Researcher: The target is the bacterial VRR-NUC domain-containing protein, and the binder is a 79-residue minibinder.
Target sequence: MKSKKVPEKDITRSIRAYLTLRKVFHWKVFQTLGSTPGISDILGILPCRCECGRRYGRMLAIEVKTARGRLSEAQENFLRNAEEAGAVAVVARGVTDLIERGI
Starting binder: GSSESMERMRRAMERFFGGPDPDAEPTEESMEEFFDAFFEVFLGTPITNPEFRRQQKQQFVREMRRFLRRRRRRRRRRG

Computed backbone of the complex, before any changes:
């Protein structure tokens, strides 16, 4: 009997539930004609604090993949550009990937 | 250029988190300003489709209202 694969939509639901539990603001990106190439599935704002004590936020970009899912070149480019601009960019195959990134 | 864009994002972040008051509720205007700065920093002008940007801003506003509703319930529970 083959093991049951977890659909990407279920992984997305789990990640959003986790972010909501952690009180992290986020929204889901719905792909449309004219969408930015490679834009991540979930965008959000991570609360941060500098050494000065001031609060600020970092953009969060999460590309959701199944266990064997591959990134397209456009998706890799979006995540890389986001990180270079100061965002936290994550490829997540489950909530554990967010936990390991300290999210 | 890019340093100006980063400063705009920093300013929008300060408004979003309410400046020096850590419990201040962010305004819708600061959230919209943050969203606009996000697109400028990450997406660049030649790639950004105005219709897509507007749809994402609407999604952002809807999700923020939901987020603020949950936060208001927590504030009531805290007393």
């Amino acid at each position: 009997m083959k093991s049951k694969k977890v659909p990407e939509k279920d992984i997305t639901r789990s990640i959003r539930a986790y972010l909501t539990l952690r009180k992290v603001f986020h929204w889901k990106v719905f792909q449309t004609l004219g969408s930015t190439p490679g834009i991540s599935d979930i965008l959000g704002i991570l609360p941060c604090r500098c050494e000065c004590g001031r609060r600020y936020g970092r953009m969060l970009a999460i590309e959701v993949k199944t266990a064997r899912g591959r990134l397209s070149e456009a998706q890799e480019n979006f995540l890389r550009n986001a990180e270079e601009a100061g965002a936290v960019a994550v490829v997540a195959r489950g909530v554990t990937d967010l936990i390991e990134r300290g999210i | 250029g890019s340093s100006e864009s980063m400063e705009r994002m920093r300013r929008a972040m300060e408004r979003f988190f309410g400046g020096p008051d850590p419990d201040a509720e962010p305004t819708e205007e600061s959230m919209e300003e943050f969203f606009d700065a996000f697109f400028e920093v990450f997406l660049g002008t030649p790639i950004t489709n105005p219709e897509f940007r507007r749809q994402q801003k609407q999604q952002f506003v809807r999700e923020m209202r939901r987020f603020l509703r949950r936060r208001r319930r927590r504030r009531r529970r805290r007393g």
No experiment stands behind any of this: the structures and every effect on binding are a model's predictions.

Researcher: The first variant is p.Phe17Leu + p.Phe52Thr, one change in helix 1 and one in helix 3 of the binder. How does it fare?

Modeller: It is predicted to diminish binding by a wide margin, so the starting design remains the parent sequence. There, Phe17 lies against the target's Ile45, Pro47, Tyr56 and Gly57, while Phe52 sits among Val29, Gly34, Ser35 and Ile39. The model can't place the variant with confidence, so its new contacts can't be read. Both changes remove an aromatic ring, and threonine is also smaller and more polar, which may be the trouble. The pair doesn't show which matters more.

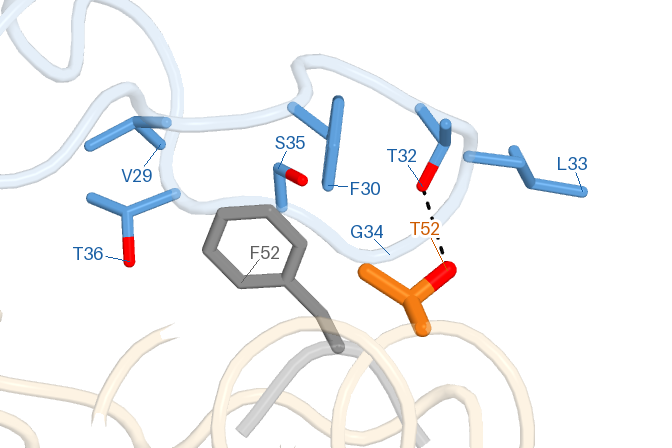
Close-up of p.Phe52Thr, old side chain gray, new one orange, with the target's Val29, Phe30, Thr32, Leu33, Gly34, Ser35 and Thr36 in blue. In every panel, a dashed line is a polar contact in that particular model; the discussion ignores those that don't recur across predictions.

Researcher: Next, p.Asn49Asp, in the loop between helices 2 and 3. The two side chains are almost the same size, but aspartate carries a negative charge. What happens?

Modeller: A large predicted loss of binding follows, and the parent sequence is unchanged. Asn49 rests against the target's Gly34, and with aspartate the model no longer settles on a trustworthy pose. As size barely changes, the added charge is the likelier cause.

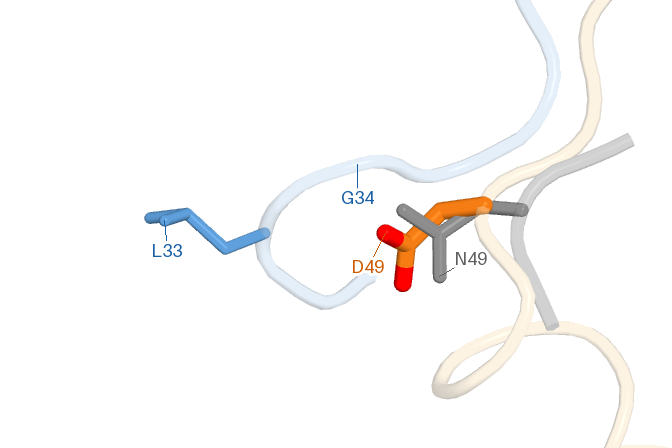
Close-up of p.Asn49Asp beside the target's Leu33 and Gly34.

Researcher: What about p.Met9Phe, near the start of helix 1?

Modeller: This change is predicted to boost binding, and it becomes part of the parent sequence. Met9 has no lasting contact with the target; Phe9 makes a slight one with the target's Gly57. Elsewhere, the binder's Glu63 loses its salt bridge with the target's Arg16. The larger aromatic side chain may help by reaching Gly57, but so light a contact explains the gain only in part.

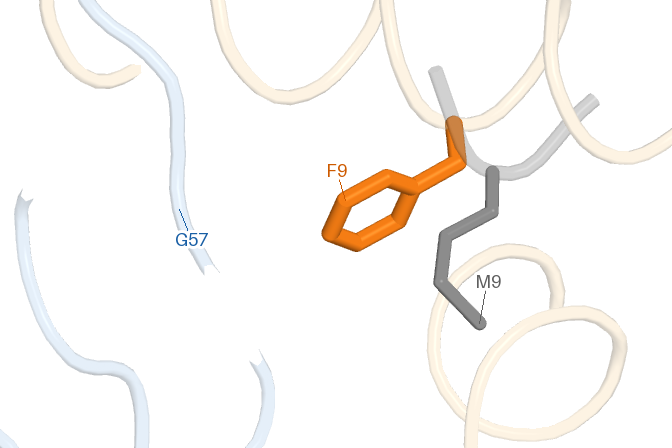
Close-up of p.Met9Phe, with the target's Gly57.

Researcher: Now p.Glu63Gln, in helix 3, which swaps a charged side chain for a neutral one of similar size. Does binding hold?

Modeller: No, the model expects it to fall sharply, so Glu63 stays. In the parent sequence, Glu63 lies against the target's Phe25 and Trp27. The variant has no reliable pose to compare. The lost negative charge is the obvious suspect, although the salt bridge to Arg16 had already gone, so the contacts leave the size of the drop unexplained.

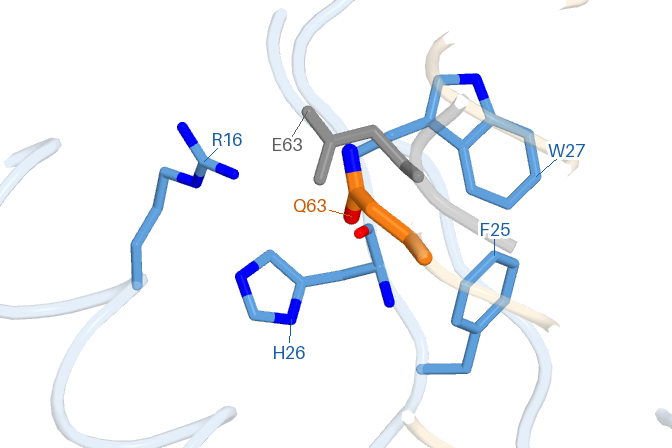
Close-up of p.Glu63Gln, with the target's Arg16, Phe25, His26 and Trp27.

Researcher: Further along helix 3, the variant p.Phe67Leu + p.Arg74Lys trims a ring and exchanges one positive charge for another. What is the effect?

Modeller: Predicted binding is strongly diminished, and neither change is kept. Phe67 covers the target's Lys23 and Phe25. Arg74 also lies along Lys23, despite their like charges, and lysine would do nothing to relieve that repulsion. Losing the ring at 67 may hurt, but the changes came together and the model gives no dependable pose.

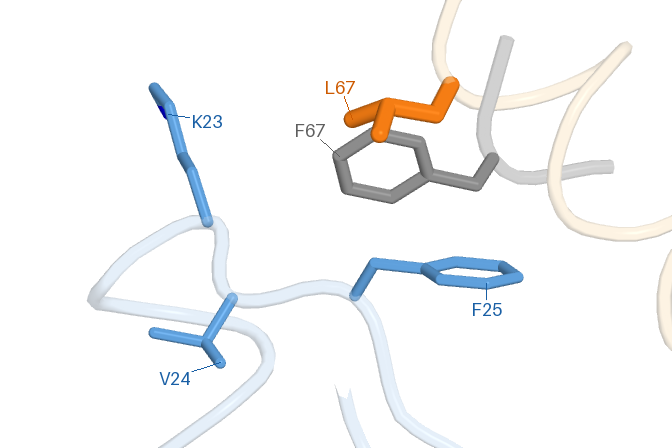
Close-up of p.Phe67Leu, with the target's Lys23, Val24 and Phe25.

Researcher: A triple variant: p.Ala37Leu + p.Phe39Val in helix 2, with p.Gln56Phe in helix 3. Does the extra greasy surface help?

Modeller: Far from it: the variant is predicted to bind much more weakly, and the parent sequence stands. Ala37 has no steady contact to lose. Phe39, however, packs against the target's Trp27 and Leu43, and Gln56 hydrogen-bonds to Trp27. Phenylalanine cannot make that side-chain hydrogen bond, and valine is smaller than the ring it replaces. Either could contribute, but the model finds no firm pose and the three effects can't be separated.

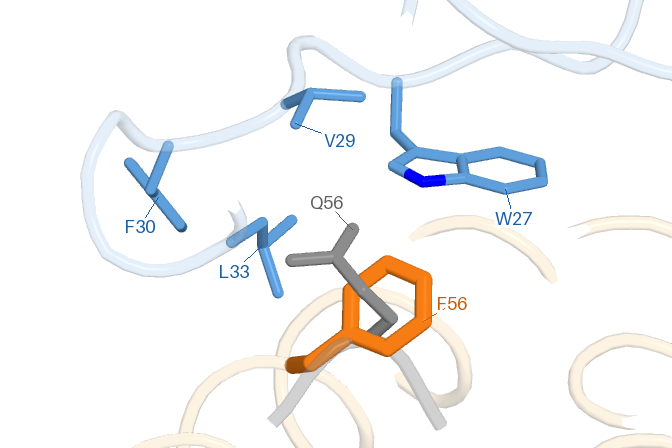
Close-up of p.Gln56Phe, with the target's Trp27, Val29, Phe30 and Leu33.

Researcher: And p.Phe60Ile + p.Glu63Asp, two neighbouring changes in helix 3?

Modeller: Together they are predicted to diminish binding severely, so both are dropped. Phe60 and Glu63 each lie against the target's Phe25 and Trp27. Isoleucine is greasy but not aromatic, and aspartate keeps the charge on a shorter side chain. Poorer cover of those two target rings is a reasonable guess, though the variant's pose is too uncertain to confirm it.

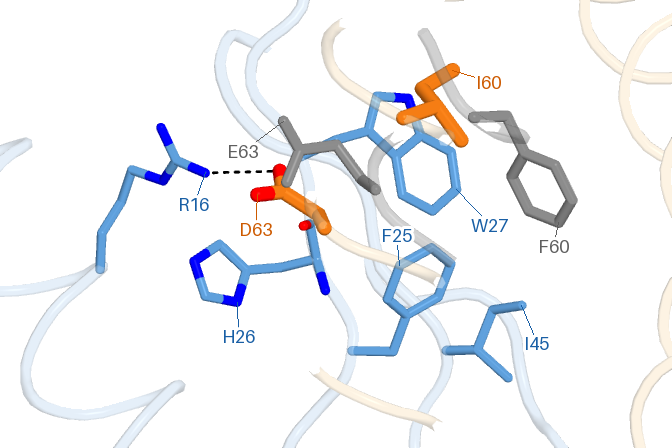
Close-up of p.Phe60Ile + p.Glu63Asp, with the target's Arg16, Phe25, His26, Trp27 and Ile45.

Researcher: Then p.Phe60Leu takes position 60 by itself. How does it do?

Modeller: Once more, a large predicted drop in binding, and Phe60 is retained. This variant isolates the position: replacing the ring that faces the target's Phe25 and Trp27 is enough to do the damage. Leucine is still hydrophobic, so the missing aromatic ring and its bulk are the probable reason. Again, no confident pose shows what leucine would touch.

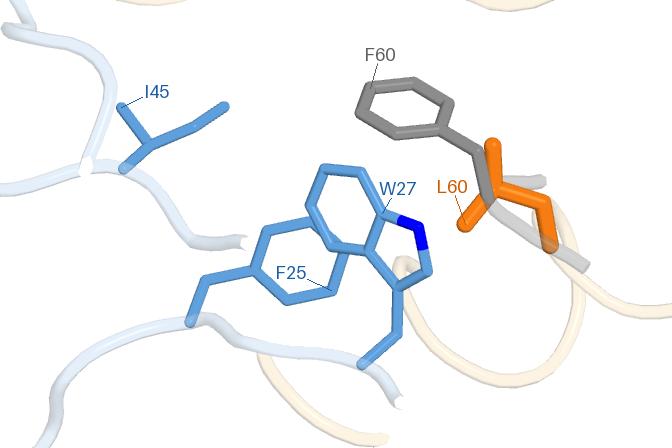
Close-up of p.Phe60Leu, with the target's Phe25, Trp27 and Ile45.

Researcher: In helix 2, p.Phe39Tyr keeps the ring and adds a hydroxyl. Is that tolerated?

Modeller: Not fully; binding is predicted to weaken, though less drastically than in the previous variant, and Phe39 stays. Here the pose can be read. Phe39 packs on the target's Trp27 and Leu43, whereas Tyr39 only grazes Thr36. Phe38 and Phe42 gain contacts with the target's Leu43 and Ala85, but Met13 loses Tyr56. The polar hydroxyl may suit the greasy surroundings poorly.

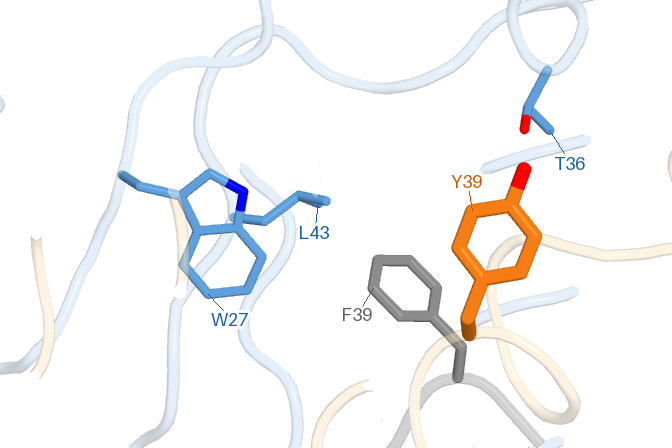
Close-up of p.Phe39Tyr, with the target's Trp27, Thr36 and Leu43.

Researcher: Another triple: p.Ala12Tyr in helix 1, p.Pro20Glu in the loop after it and p.Gln55Arg in helix 3. What does the model say?

Modeller: Binding is predicted to improve, and all three changes enter the parent sequence. The contacts don't say why. Neither Tyr12 nor Glu20 steadily touches the target, and Arg55 swaps a hydrogen bond with the target's Thr32 for a faint contact. Elsewhere, Phe9 now packs properly on Gly57 and Phe17 reaches Phe25, while Phe39 lets go of Trp27. No single change can take the credit.

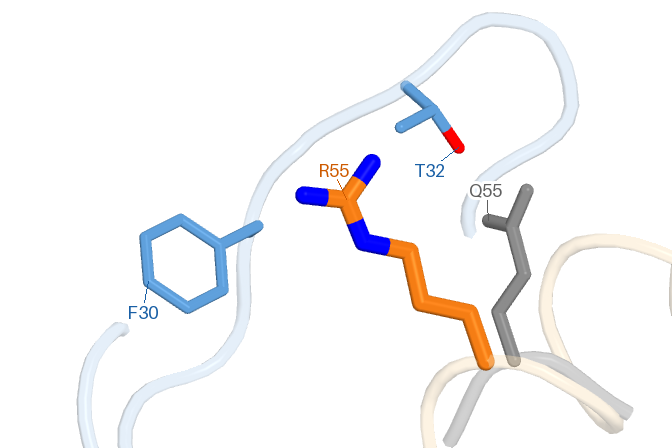
Close-up of p.Gln55Arg, with the target's Phe30 and Thr32.

Researcher: Back in helix 1, p.Met13Leu looks like a mild swap of one greasy side chain for another. Is it?

Modeller: Not to the model, which predicts a steep loss of binding; Met13 remains. Methionine touches the target's Ile45, Pro47, Tyr56 and Gly57, but leucine keeps only Ile45 and Gly57. Phe9 also comes away from Gly57. Leucine's shorter side chain probably can't cover the same stretch, and a new hydrogen bond from Gln59 to the backbone of the target's Lys28 doesn't make up for it.

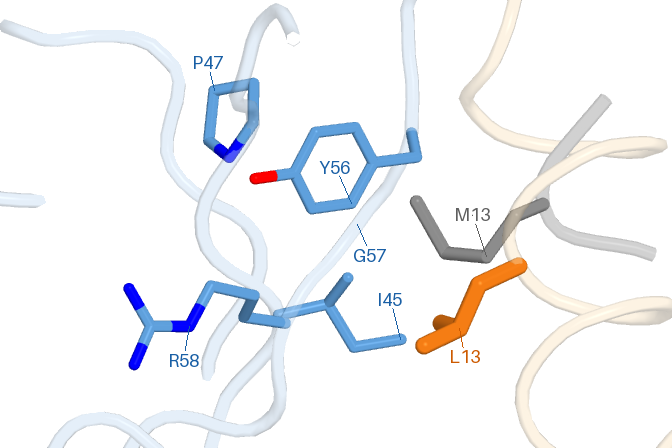
Close-up of p.Met13Leu, with the target's Ile45, Pro47, Tyr56, Gly57 and Arg58.

Researcher: The next variant is p.Leu43Met + p.Glu63Leu, one change at the end of helix 2 and one in helix 3. Where does it land?

Modeller: Well below the parent sequence in predicted binding, so neither change is adopted. The binder's Leu43 packs on the target's Leu43, Met59 and Phe78, while Met43 touches only Ile39. Leu63 still covers Phe25 and Trp27, as Glu63 did. The visible loss is therefore mostly around position 43, where methionine's different shape may fit less well, but a cost from removing the charge at 63 can't be excluded.

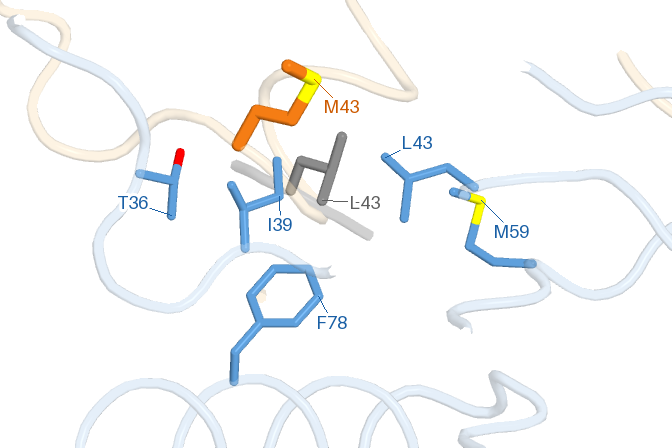
Close-up of p.Leu43Met, with the target's Thr36, Ile39, Leu43, Met59 and Phe78.

Researcher: Now p.Pro46Val, in the loop after helix 2, together with a return to p.Glu63Gln. What changes?

Modeller: The pair is predicted to boost binding, and both changes are carried forward. Pro46 has no steady contact, whereas Val46 packs on the target's Phe78 and Asn81. Gln63 keeps Phe25 and Trp27, and the binder's Glu7 gains a salt bridge with Arg54. Valine's new greasy contact may well help. Glutamine did badly on its own in an earlier parent sequence, so its effect seems to depend on context, and its share here is unknown.

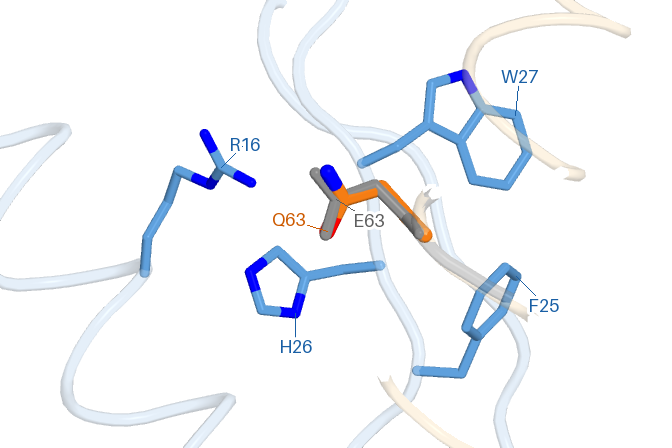
Close-up of p.Glu63Gln, with the target's Arg16, Phe25, His26 and Trp27.

Researcher: What does p.Phe42Leu do, late in helix 2?

Modeller: It is predicted to diminish binding, and Phe42 stays. The phenylalanine lies against the target's Arg58, Met59, Ala85, Gly86 and Ala87. Leucine keeps Met59 and turns to Leu43, Phe78 and Ala82 instead, so it is hardly short of contacts. But the smaller side chain gives up the 85–87 stretch, and Glu7 loses its salt bridge with Arg54, either of which may count.

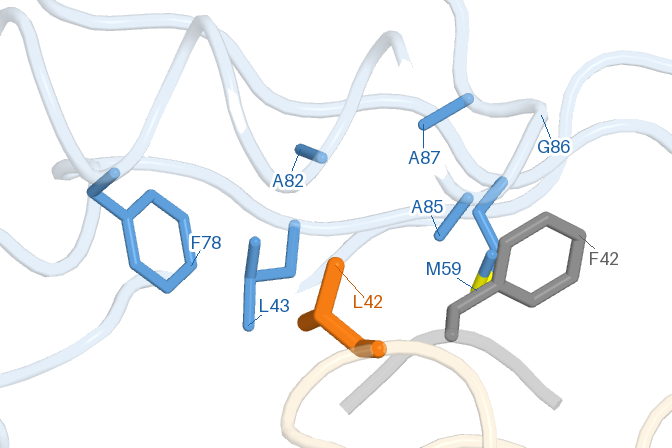
Close-up of p.Phe42Leu, with the target's Leu43, Met59, Phe78, Ala82, Ala85, Gly86 and Ala87.

Researcher: And p.Ser5Ala + p.Ile47Pro, at the start of helix 1 and in the loop after helix 2?

Modeller: Predicted binding is essentially unchanged, so the parent sequence is kept. Position 5 touches nothing on the target either way. Ile47 only brushes the target's Thr36 and Ile39, and Pro47 still brushes Thr36. Val46 loses Phe78 and Asn81, and Glu14 its hydrogen bond to the backbone of Arg55, yet the prediction hardly moves; the contacts don't explain why.

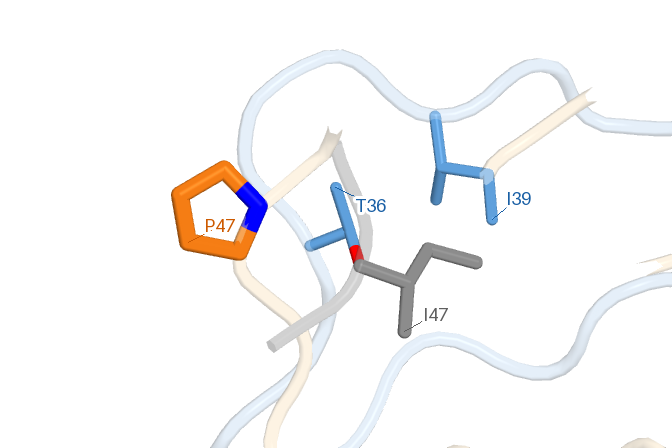
Close-up of p.Ile47Pro, with the target's Thr36 and Ile39.

Researcher: Does p.Ile47Pro alone behave differently?

Modeller: It doesn't: the model again sees no real difference, and Ile47 stays by default. Pro47 keeps the light touch on Thr36 and loses the one on Ile39, while Val46 again lets go of the target's Phe78 and Asn81. With so little contact at 47 to begin with, a small effect from this side chain is unsurprising.

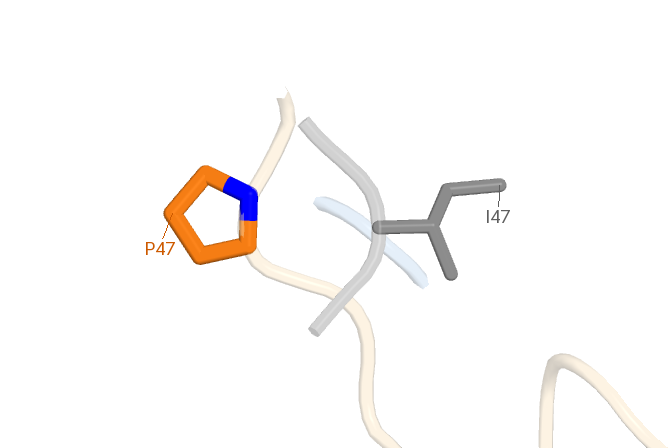
Close-up of p.Ile47Pro, with the old binder laid onto the new pose and no target residue close enough to be drawn.

Researcher: Position 42 comes up again in p.Phe42Leu + p.Lys57Arg + p.Arg74Ala, the other two changes being in helix 3. What is the outcome?

Modeller: Binding is predicted to drop heavily, and none of the three is kept. Leu42 makes the same shift away from the target's 85–87 stretch as before. Position 57 has no steady contact in either version. Ala74 removes the like charge near Lys23, but also the packing against it. The fall is larger than for p.Phe42Leu alone, so the added changes don't help here, though which one costs more is unclear.

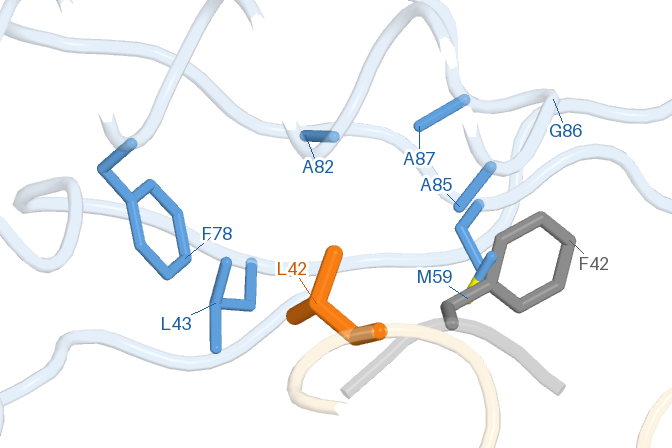
Close-up of p.Phe42Leu, with the target's Leu43, Met59, Phe78, Ala82, Ala85, Gly86 and Ala87.

Researcher: How about p.Met13Leu + p.Gly19Thr, in helix 1 and the loop that follows?

Modeller: The prediction is a large loss, and the parent sequence holds. Leu13 again gives up the target's Pro47 and Tyr56, matching the earlier result for that change alone. Thr19 gains only a glancing contact with Arg55, while Glu14's side chain and Phe17's backbone both lose hydrogen bonds to that residue. Leucine's shorter reach remains the simplest explanation, with any effect of Thr19 unresolved.

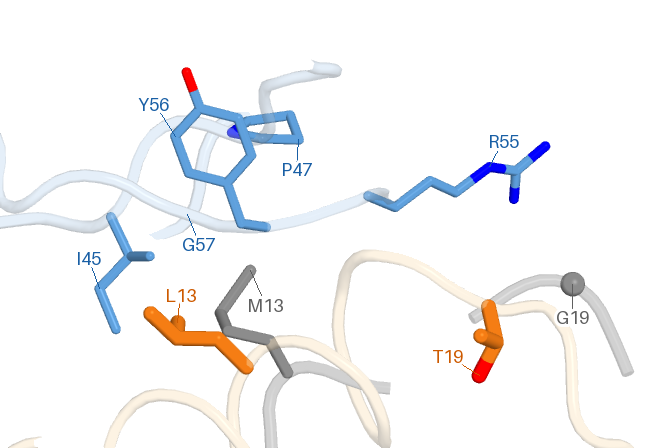
Close-up of p.Met13Leu + p.Gly19Thr, with the target's Ile45, Pro47, Arg55, Tyr56 and Gly57.

Researcher: And p.Met13Trp + p.Glu14Trp + p.Ile47Ser, which puts two large rings side by side in helix 1?

Modeller: It comes out level with the parent sequence in predicted binding, so nothing is carried forward. Trp13 keeps the target's Pro47, Tyr56 and Gly57 and adds Arg55, though it leaves Ile45. Trp14 loses Glu14's hydrogen bond to the backbone of Arg55, and Glu7 loses its salt bridge with Arg54. Ser47 gains a hydrogen bond to Thr36. Gains and losses may roughly cancel.

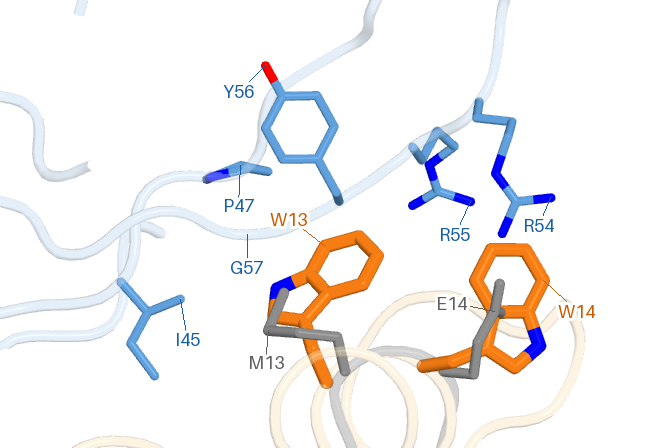
Close-up of p.Met13Trp + p.Glu14Trp, with the target's Ile45, Pro47, Arg54, Arg55, Tyr56 and Gly57.

Researcher: Which design ends up best?

Modeller: The one carrying p.Met9Phe + p.Ala12Tyr + p.Pro20Glu + p.Gln55Arg + p.Pro46Val + p.Glu63Gln. Its predicted gain in binding over the starting design is large, and the model is confident of its interface.
Final binder: GSSESMERFRRYMERFFGGEDPDAEPTEESMEEFFDAFFEVFLGTVITNPEFRRRQKQQFVRQMRRFLRRRRRRRRRRG

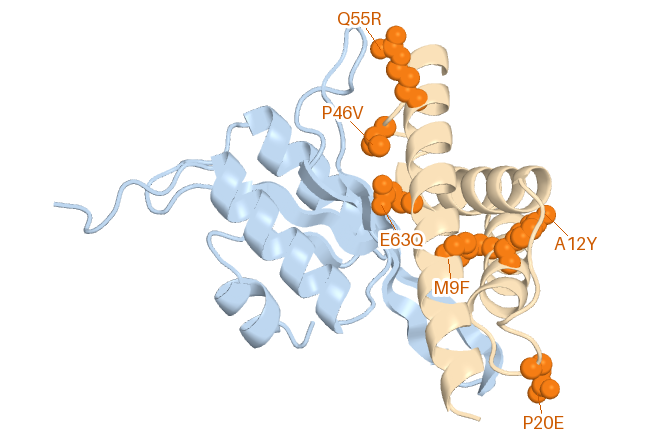
The whole final complex, target pale blue and binder pale orange, with the side chains that differ from the start as orange spheres.

Researcher: So what does this target want from a binder?

Modeller: The predictions favor a broad greasy face with a few well-placed polar groups. In helix 3, position 60 needs phenylalanine against the target's Phe25 and Trp27; leucine alone is costly there. Phe52 and Phe67 look similar, but were only changed alongside other residues. In helix 2, position 42 favors phenylalanine, which reaches Ala85 to Ala87, and position 39 prefers it to tyrosine. Leucine at 43 is probably worth keeping.

In helix 1, position 13 needs a side chain long or large enough to reach Pro47 and Tyr56: methionine does, tryptophan is tolerated in company, and leucine falls short. Phenylalanine at 9 is favored too. Valine at 46 adds a contact with Phe78 and Asn81, but its benefit was never separated from that of Gln63, and variants that lose the contact fare about as well.

Among polar positions, 49 should stay an uncharged asparagine, and Gln56 is best left to hydrogen-bond with Trp27, though it was never tested alone. Glu7 and Glu14 suit the target's Arg54 and Arg55, but appear replaceable. Position 63 depends on its surroundings, so it should be judged again whenever they change. Position 47 is forgiving. Above all, avoid trimming the large side chains that cover the target's greasy patches, or putting a negative charge beside Gly34.